Interviewer: How does a small binder grip a surface where greasy patches lie among charged side chains and exposed backbone? That is the problem on YvoA, an HTH-type transcriptional repressor from Bacillota.

Target: MSLDYTNSIPLHVQLKKILEQQIYNGYYTEKLPSERELMDEYYVSRSTVRQSIEQLVRERVLERKPGKGTFVAIRTINDWLGSLHSTSENIEKMGMAPGAKLVASQEIEVFGRLKDVTGLDKAHHFKRVRYADDIPMGIERHYYPVGLGKKLSQYNLDQEAFYELLEKELKVKTFQAEQEIKAGAATRNDAKLLHILEGASIIIAERKITDIHGDFVEFERAHYRADMYSFKITLSRNSK

Starting binder: MKVKLNEAQKREAEEKKREFREQLGSDLSDSEMIVAVTPDGRVQVFRKEITLEDLREFWGYRPVER

Predicted starting complex, target first:
């Protein structure tokens, strides 16, 4: 990643994008280099560095702490579309400590939309609150066939990643996921569990996983804090 | 929409709460449980951490008022 001194995009806009990418990719996790260090690294003026930083502070990506410097303010966990990753993997890639707390585990009879999506008459439901650096950031609702859910319930689900248990311990070969991502507003219960205000922005992710044989494995409905979680994909424009 | 239980459903709810406590091995208070009704009128009990929105909008239950 480098500046292009010859294009029409102002240098402070380019530097802002570089720094922002480095923050989201986890290159900077705590304190940003000083203005002078950035001037020296990128060969730009102090005003260019200041404009880039001021914009990122305005966008709440960075935070000034008087007498201490400029710090990463928002550490958004990136969920890269195009392959199947666990939430723990995504949190770890941001340099944060993943955590979970199982708050419900029970078998349920299935009706309504859940039956349409899963094809099940009964499911084993798990509900977990997910943490990054001890900050609650997501609520995950998992639905499994009863037999598979019963096996999963024998593990410490505060610590284990479901995908790793499925593949490594239970020998379930996941193959494909269909995922729908929507905007939503935190309910009172979401707000309580996530330590946010009722009505705060959330991302709703619904994911259905099938195995290599096409058989149903899992449905997941997750609520993530929109200020802590993002879905990303790289797209190319091709002429054929 | 929430519903009110008839007298037979009220008795069923108390039975289901007892069964739920036994299955969990835990002496949950009534405030730690949610009661809901299936489309065919049967009573089921859940942990309070399961939201009323999930029960009604996604699982197809009708939550009980109160």
């Amino acid at each position: 990643m480098s500046l292009d001194y010859t294009n029409s995009i102002p240098l402070h806009v380019q530097l802002k994008k570089i720094l922002e990418q480095q923050i989201y990719n986890g290159y900077y996790t705590e304190k940003l280099p000083s203005e002078r260090e950035l001037m020296d690294e990128y060969y730009v003026s102090r005003s260019t560095v200041r404009q880039s930083i001021e914009q990122l502070v305005r966008e709440r990506v960075l935070e000034r702490k008087p007498g201490k410097g400029t710090f990463v303010a928002i550490r958004t966990i990136n969920d890269w579309l195009g392959s199947l990753h666990s939430t723990s993997e995504n949190i770890e890639k941001m340099g944060m400590a993943p955590g979970a707390k199982l708050v419900a585990s029970q078998e349920i009879e299935v009706f309504g939309r859940l039956k349409d999506v899963t094809g099940l008459d009964k499911a084993h439901h798990f509900k977990r609150v997910r943490y990054a650096d001890d900050i609650p950031m997501g609520i995950e609702r998992h639905y499994y066939p009863v037999g598979l859910g019963k096996k999963l319930s024998q593990y410490n689900l505060d610590q284990e990643a479901f995908y790793e248990l499925l593949e490594k311990e239970l020998k379930v070969k996941t193959f494909q996921a269909e995922q729908e991502i929507k905007a939503g507003a935190a309910t009172r219960n979401d707000a309580k569990l996530l330590h946010i205000l009722e009505g705060a922005s959330i991302i709703i992710a619904e994911r259905k996983i099938t195995d290599i044989h096409g058989d149903f494995v899992e449905f997941e409905r997750a609520h993530y804090r929109a200020d802590m979680y993002s879905f990303k994909i790289t797209l190319s424009r091709n002429s054929k | 929409m929430k519903v009110k239980l008839n007298e037979a459903q009220k008795r069923e709810a108390e039975e289901k709460k007892r069964e739920f406590r036994e299955q969990l091995g835990s002496d949950l208070s009534d405030s730690e449980m949610i009661v809901a009704v299936t489309p065919d009128g049967r009573v089921q009990v859940f942990r309070k951490e399961i939201t009323l929105e999930d029960l009604r909008e996604f699982w197809g239950y009708r939550p009980v008022e109160r």

Designer: It must cover the greasy parts while giving buried polar groups partners. Every structure and binding effect here is predicted, not measured.

Interviewer: Are Leu24Asn, Arg47Glu and Glu49Asp together bad news for binding?

Designer: No, predicted binding improves, and this becomes the parent sequence. In a binder loop, Glu47 trades a backbone hydrogen bond to target Gln106 for salt bridges with target Lys127 and Arg141, which Asp49 also reaches. Acids plausibly suit this basic patch, but helix residue Asn24 also gains a bond to target Ser105's backbone, so credit is shared.

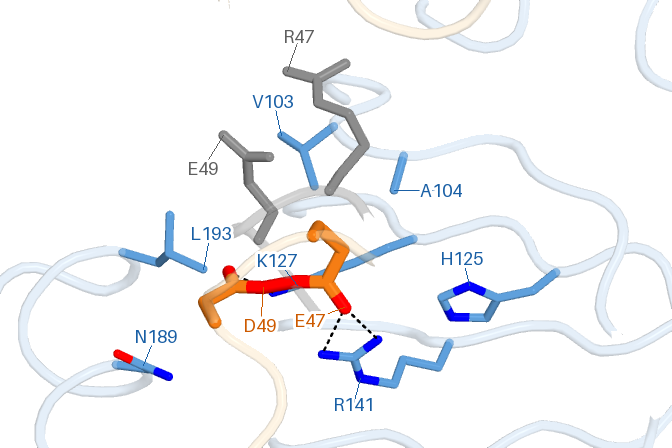
Glu49Asp and Arg47Glu near Lys127 and Arg141, with old side chains gray, new ones orange and target residues blue. The close-ups each come from a single predicted structure, whose polar contacts are dashed; the description keeps to bonds found in a majority of the models.

Interviewer: Do Phe46Arg and Asp49Gln reduce the binder's hold?

Designer: Yes, the predicted hold falls sharply, with no reliable placement. Phe46 lay against target Ile108, a poor partner for arginine, and glutamine lacks the charge behind Asp49's salt bridges.

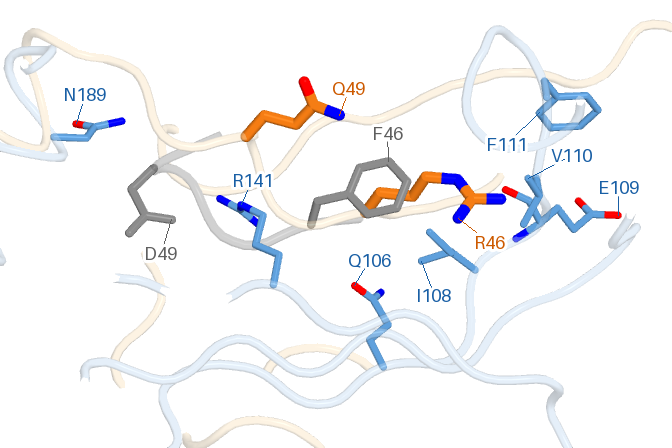
Asp49Gln and Phe46Arg, overlaid on the parent's pose, near target Ile108, Arg141 and Asn189.

Interviewer: What verdict would you give Asn24Asp, Gly60Asp and Tyr61His?

Designer: Very unfavourable in the prediction, which finds no convincing pose. Aspartate cannot donate a hydrogen bond as Asn24 can, and histidine may not replace Tyr61's contacts with target Phe111 and the Glu109 backbone. Gly60 only grazed the target.

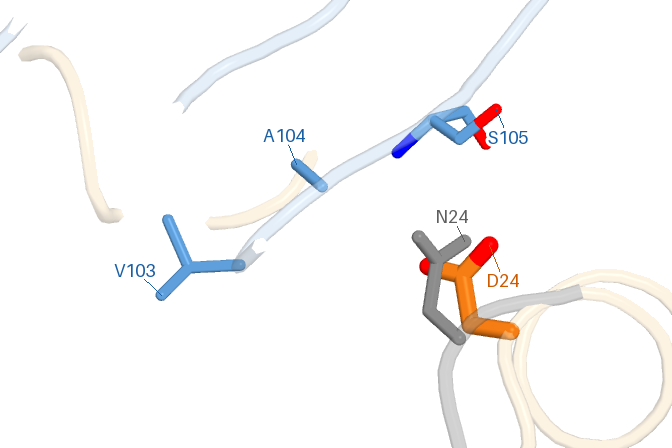
Asn24Asp, overlaid on the parent's pose, beside target Ala104 and Ser105.

Interviewer: Are Arg42Ala, Gln44Tyr and Tyr61Phe bad news?

Designer: Yes, predicted binding is much worse and the placement uncertain. Arg42's salt bridge and Tyr61's hydrogen bond both engaged target Glu109, and the new side chains can supply neither. Tyr44 adds bulk where the binder's strand scarcely touched.

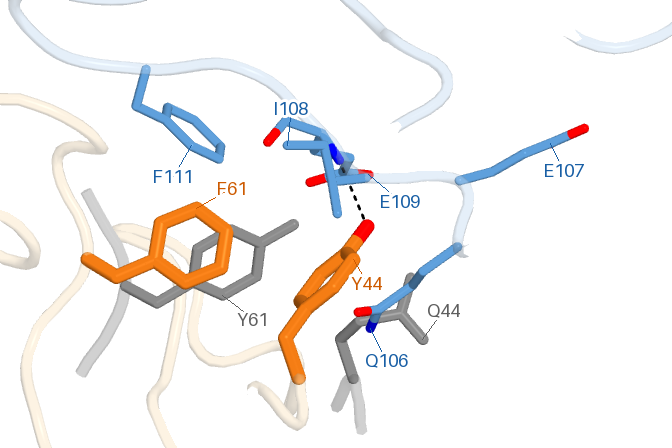
Gln44Tyr and Tyr61Phe near target Gln106, Glu109 and Phe111.

Interviewer: Do Thr38Ile and Trp59Phe loosen the hold?

Designer: Yes, the modelled hold weakens. Ile38, on a strand, keeps target Phe111 but brings a nonpolar group against Glu109. Phe59, in the second helix, still meets target Ile108 and Tyr143 but loses tryptophan's hydrogen bonds to Tyr143 and Phe111's backbone. Either edit could be responsible.

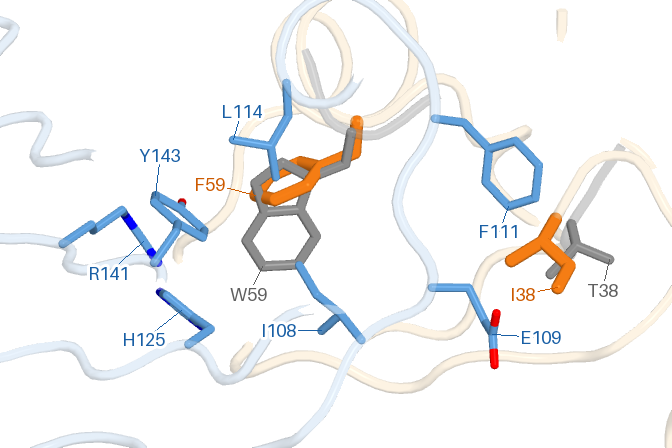
Trp59Phe and Thr38Ile among target Ile108, Glu109, Phe111 and Tyr143.

Interviewer: Your verdict on Gln23Asn with Glu57Lys?

Designer: Unfavourable; predicted binding goes down. Position 57 loses its backbone hydrogen bond with target Arg113, perhaps because lysine puts like charges together. Gln23 had little contact to lose.

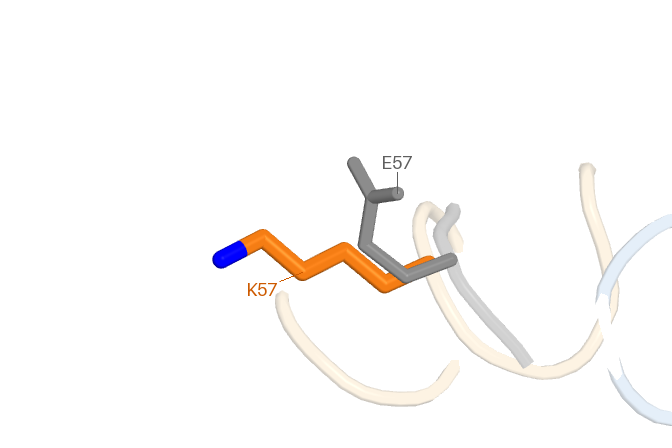
Glu57Lys, with no target residue close enough to draw.

Interviewer: Do Pro39Lys, Glu47Trp and Asp49Leu spell trouble?

Designer: Yes, serious trouble in the prediction, with no dependable pose. Both acids facing target Lys127 and Arg141 become hydrophobic, probably leaving those charges unpaired. Lysine also replaces a proline that rested on target Phe111.

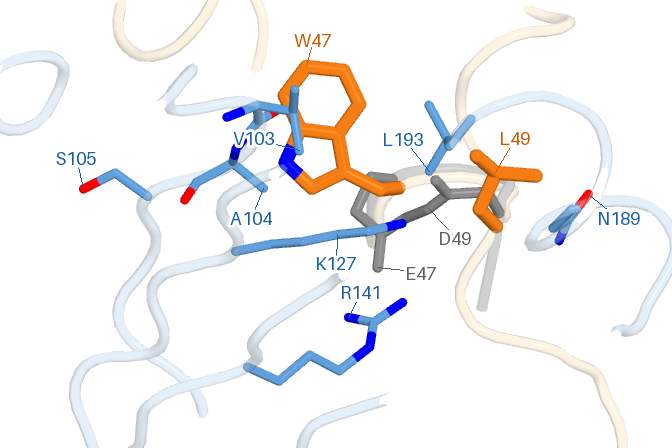
Asp49Leu and Glu47Trp, overlaid on the parent's pose, near target Lys127 and Arg141.

Interviewer: Do Ile50Phe and Trp59Phe reduce the hold?

Designer: No, the predicted hold becomes firmer, and both edits carry forward. Ile50 hardly reached the target, whereas Phe50 lies against its His125 and Arg141. Phe59 gives up the Tyr143 hydrogen bond but nestles among target Ile108, Val110, Leu114 and Tyr143. Since Trp59Phe also appeared in a weaker candidate, its companions seem to matter.

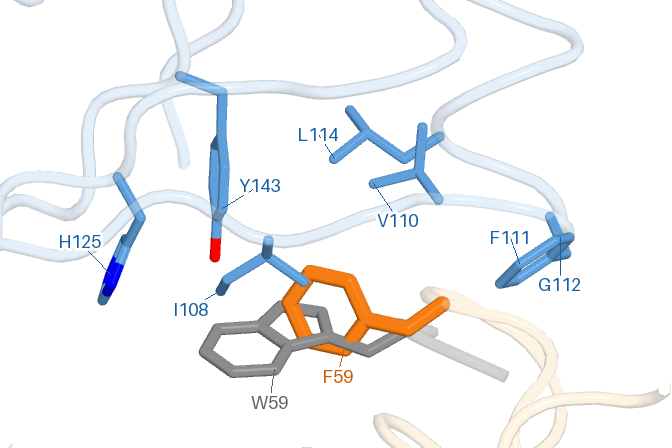
Trp59Phe among target Ile108, Val110, Leu114 and Tyr143.

Interviewer: How would you judge Phe20Tyr, Glu47Phe and Tyr61Trp?

Designer: Very unfavourable; computed binding drops steeply. Tyr20 still touches target Gln106, but Phe47 forfeits the salt bridges to Lys127 and Arg141. Trp61 moves to target Ile108, leaving Glu109 and Phe111. Contact by rings apparently cannot replace those polar pairings.

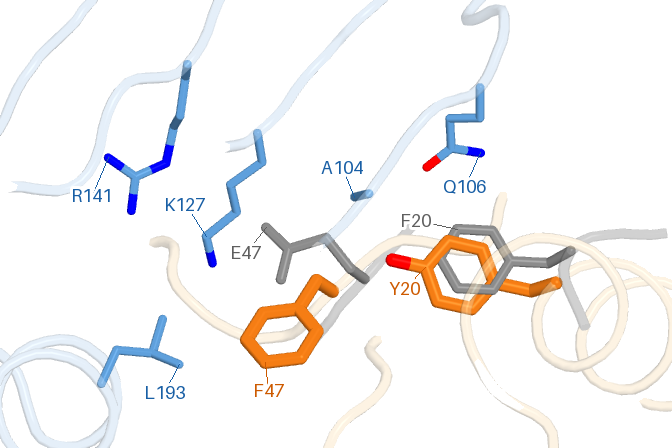
Glu47Phe and Phe20Tyr near target Gln106, Lys127 and Arg141.

Interviewer: Are Val45Ser, Glu47Met and Asp49Ser bad news?

Designer: Yes, very bad in the model, which cannot place the binder confidently. The loop again loses its acids opposite the target's basic patch. Val45 bonded to target Gln106 through its backbone, and serine may support that strand less well.

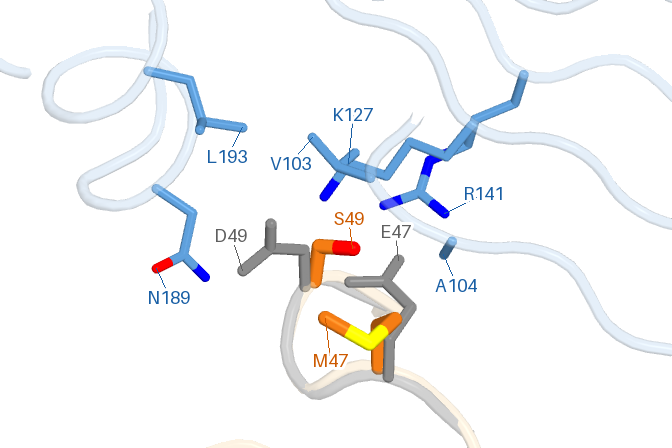
Asp49Ser and Glu47Met, overlaid on the parent's pose, near target Lys127, Arg141 and Asn189.

Interviewer: Do Thr38Leu and Lys48Ser weaken the grip?

Designer: Yes, the predicted grip weakens greatly. Ser48 removes a positive charge near target Lys192, which ought to help, but makes little contact. Leu38, like isoleucine earlier, presses on target Glu109 as well as Phe111. Crowding may explain why bonds to target Asn189 and Arg113 vanish elsewhere.

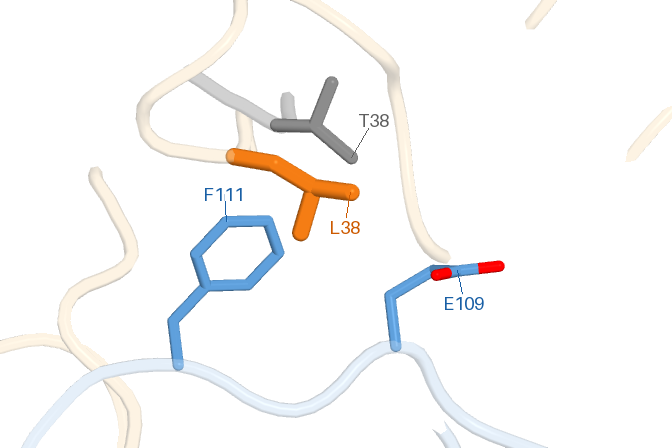
Thr38Leu beside target Glu109 and Phe111.

Interviewer: What verdict for Asn6Thr, Ile34Pro and Lys48Ser?

Designer: Favourable; predicted binding goes up, giving a new parent sequence. Ser48 now hydrogen-bonds to target Arg141 and touches Asn189. Binder Glu32 pairs with target Lys192 and Glu47 bonds to His125, although Asp49 loses its polar contacts. Thr6 and Pro34 make no steady target contact, but proline may stiffen its loop. The contrast with the previous candidate casts suspicion on Leu38 without isolating it.

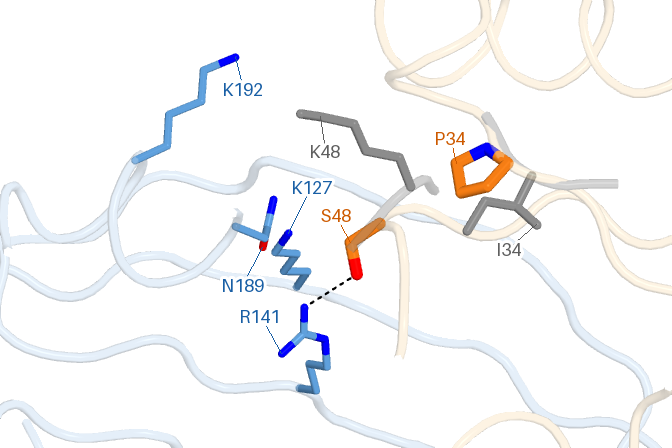
Lys48Ser and Ile34Pro, with target Arg141, Asn189 and Lys192.

Interviewer: Are Gln23Glu, Asn24Gln and Phe58Leu bad for binding?

Designer: Yes, predicted binding suffers badly. Phe58 spread across target Arg113, Leu114, Phe219 and Arg221; the smaller leucine keeps the backbone bonds but packs only against Leu114. The longer Gln24 loses target Ala104 and Ser105, and Glu23 makes no lasting contact.

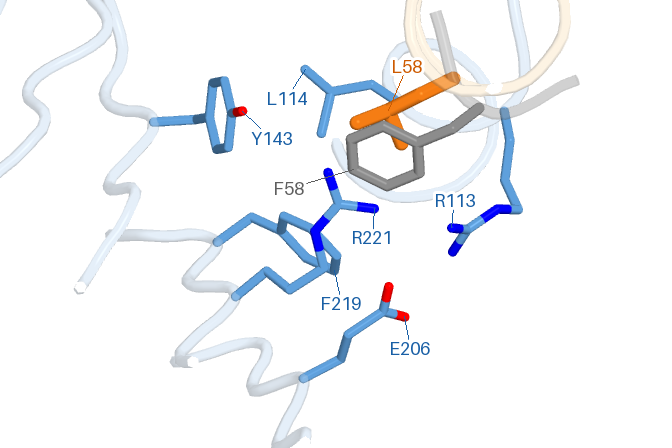
Phe58Leu near target Arg113, Leu114, Phe219 and Arg221.

Interviewer: Do Asn24Asp and Glu32Gln reduce the hold?

Designer: Yes, the expected hold is greatly reduced. Asp24 loses target Ala104 and the Ser105 backbone bond, possibly for want of a donor. Neutral Gln32 loses the salt bridge to target Lys192. Similar shapes need not offer similar chemistry.

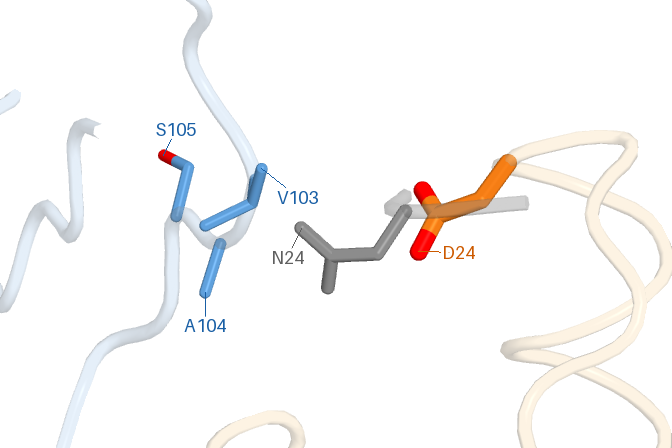
Asn24Asp beside target Val103, Ala104 and Ser105.

Interviewer: And your verdict on Asn24Trp, Asp49Glu and Phe58Trp?

Designer: Strongly unfavourable in the prediction. Trp24 covers target Leu102 through Ser105 but loses the hydrogen bond. Glu49 touches target Asn189, and Trp58 adds Glu206 to phenylalanine's contacts. The extra bulk may shift the binder, since its Phe20 leaves target Gln106 and its Glu47 loses His125.

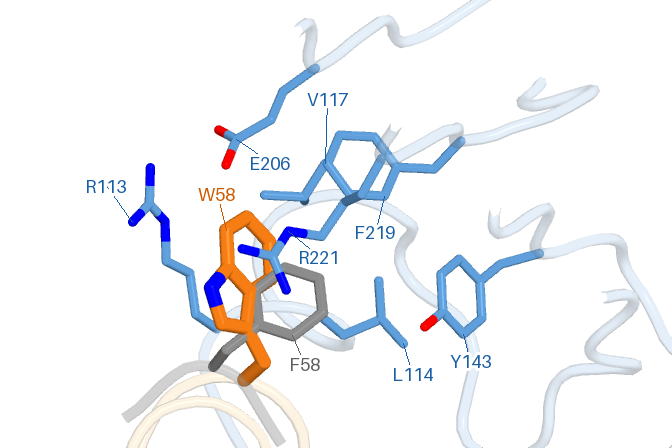
Phe58Trp among target Arg113, Leu114, Glu206, Phe219 and Arg221.

Interviewer: Which design comes out best overall?

Designer: The candidate that added Asn6Thr, Ile34Pro and Lys48Ser, retaining Leu24Asn, Arg47Glu, Glu49Asp, Ile50Phe and Trp59Phe. Its predicted binding is far better than the start's, with a confidently modelled interface.

Final binder: MKVKLTEAQKREAEEKKREFREQNGSDLSDSEMPVAVTPDGRVQVFESDFTLEDLREFFGYRPVER

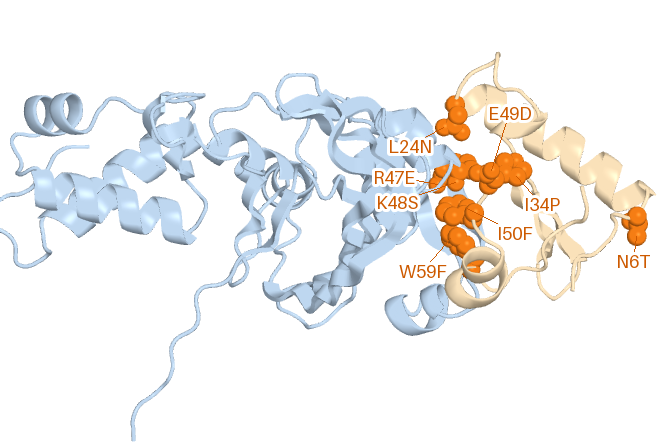
The final complex, with the target pale blue, the binder pale orange and side chains differing from the start as orange spheres.

Interviewer: So what does this target want from a binder?

Designer: The predictions favour phenylalanines at binder positions 58 and 59, covering the target surface around Ile108, Leu114, Tyr143 and Phe219. At the target's basic patch they favour an acid at 47 for Lys127 and Arg141, with small polar Ser48 and aromatic Phe50 also meeting Arg141, while Glu32 pairs with Lys192. Along the target's exposed edge they favour Asn24 bonding to Ser105, Arg42 and Tyr61 engaging Glu109, and compact Thr38 and Pro39 against Phe111.

They disfavour candidates that strip the loop's acids, enlarge position 38, put lysine at 57, or replace Asn24, Phe58 or Tyr61. Because the edits come in groups, each preference remains an inference.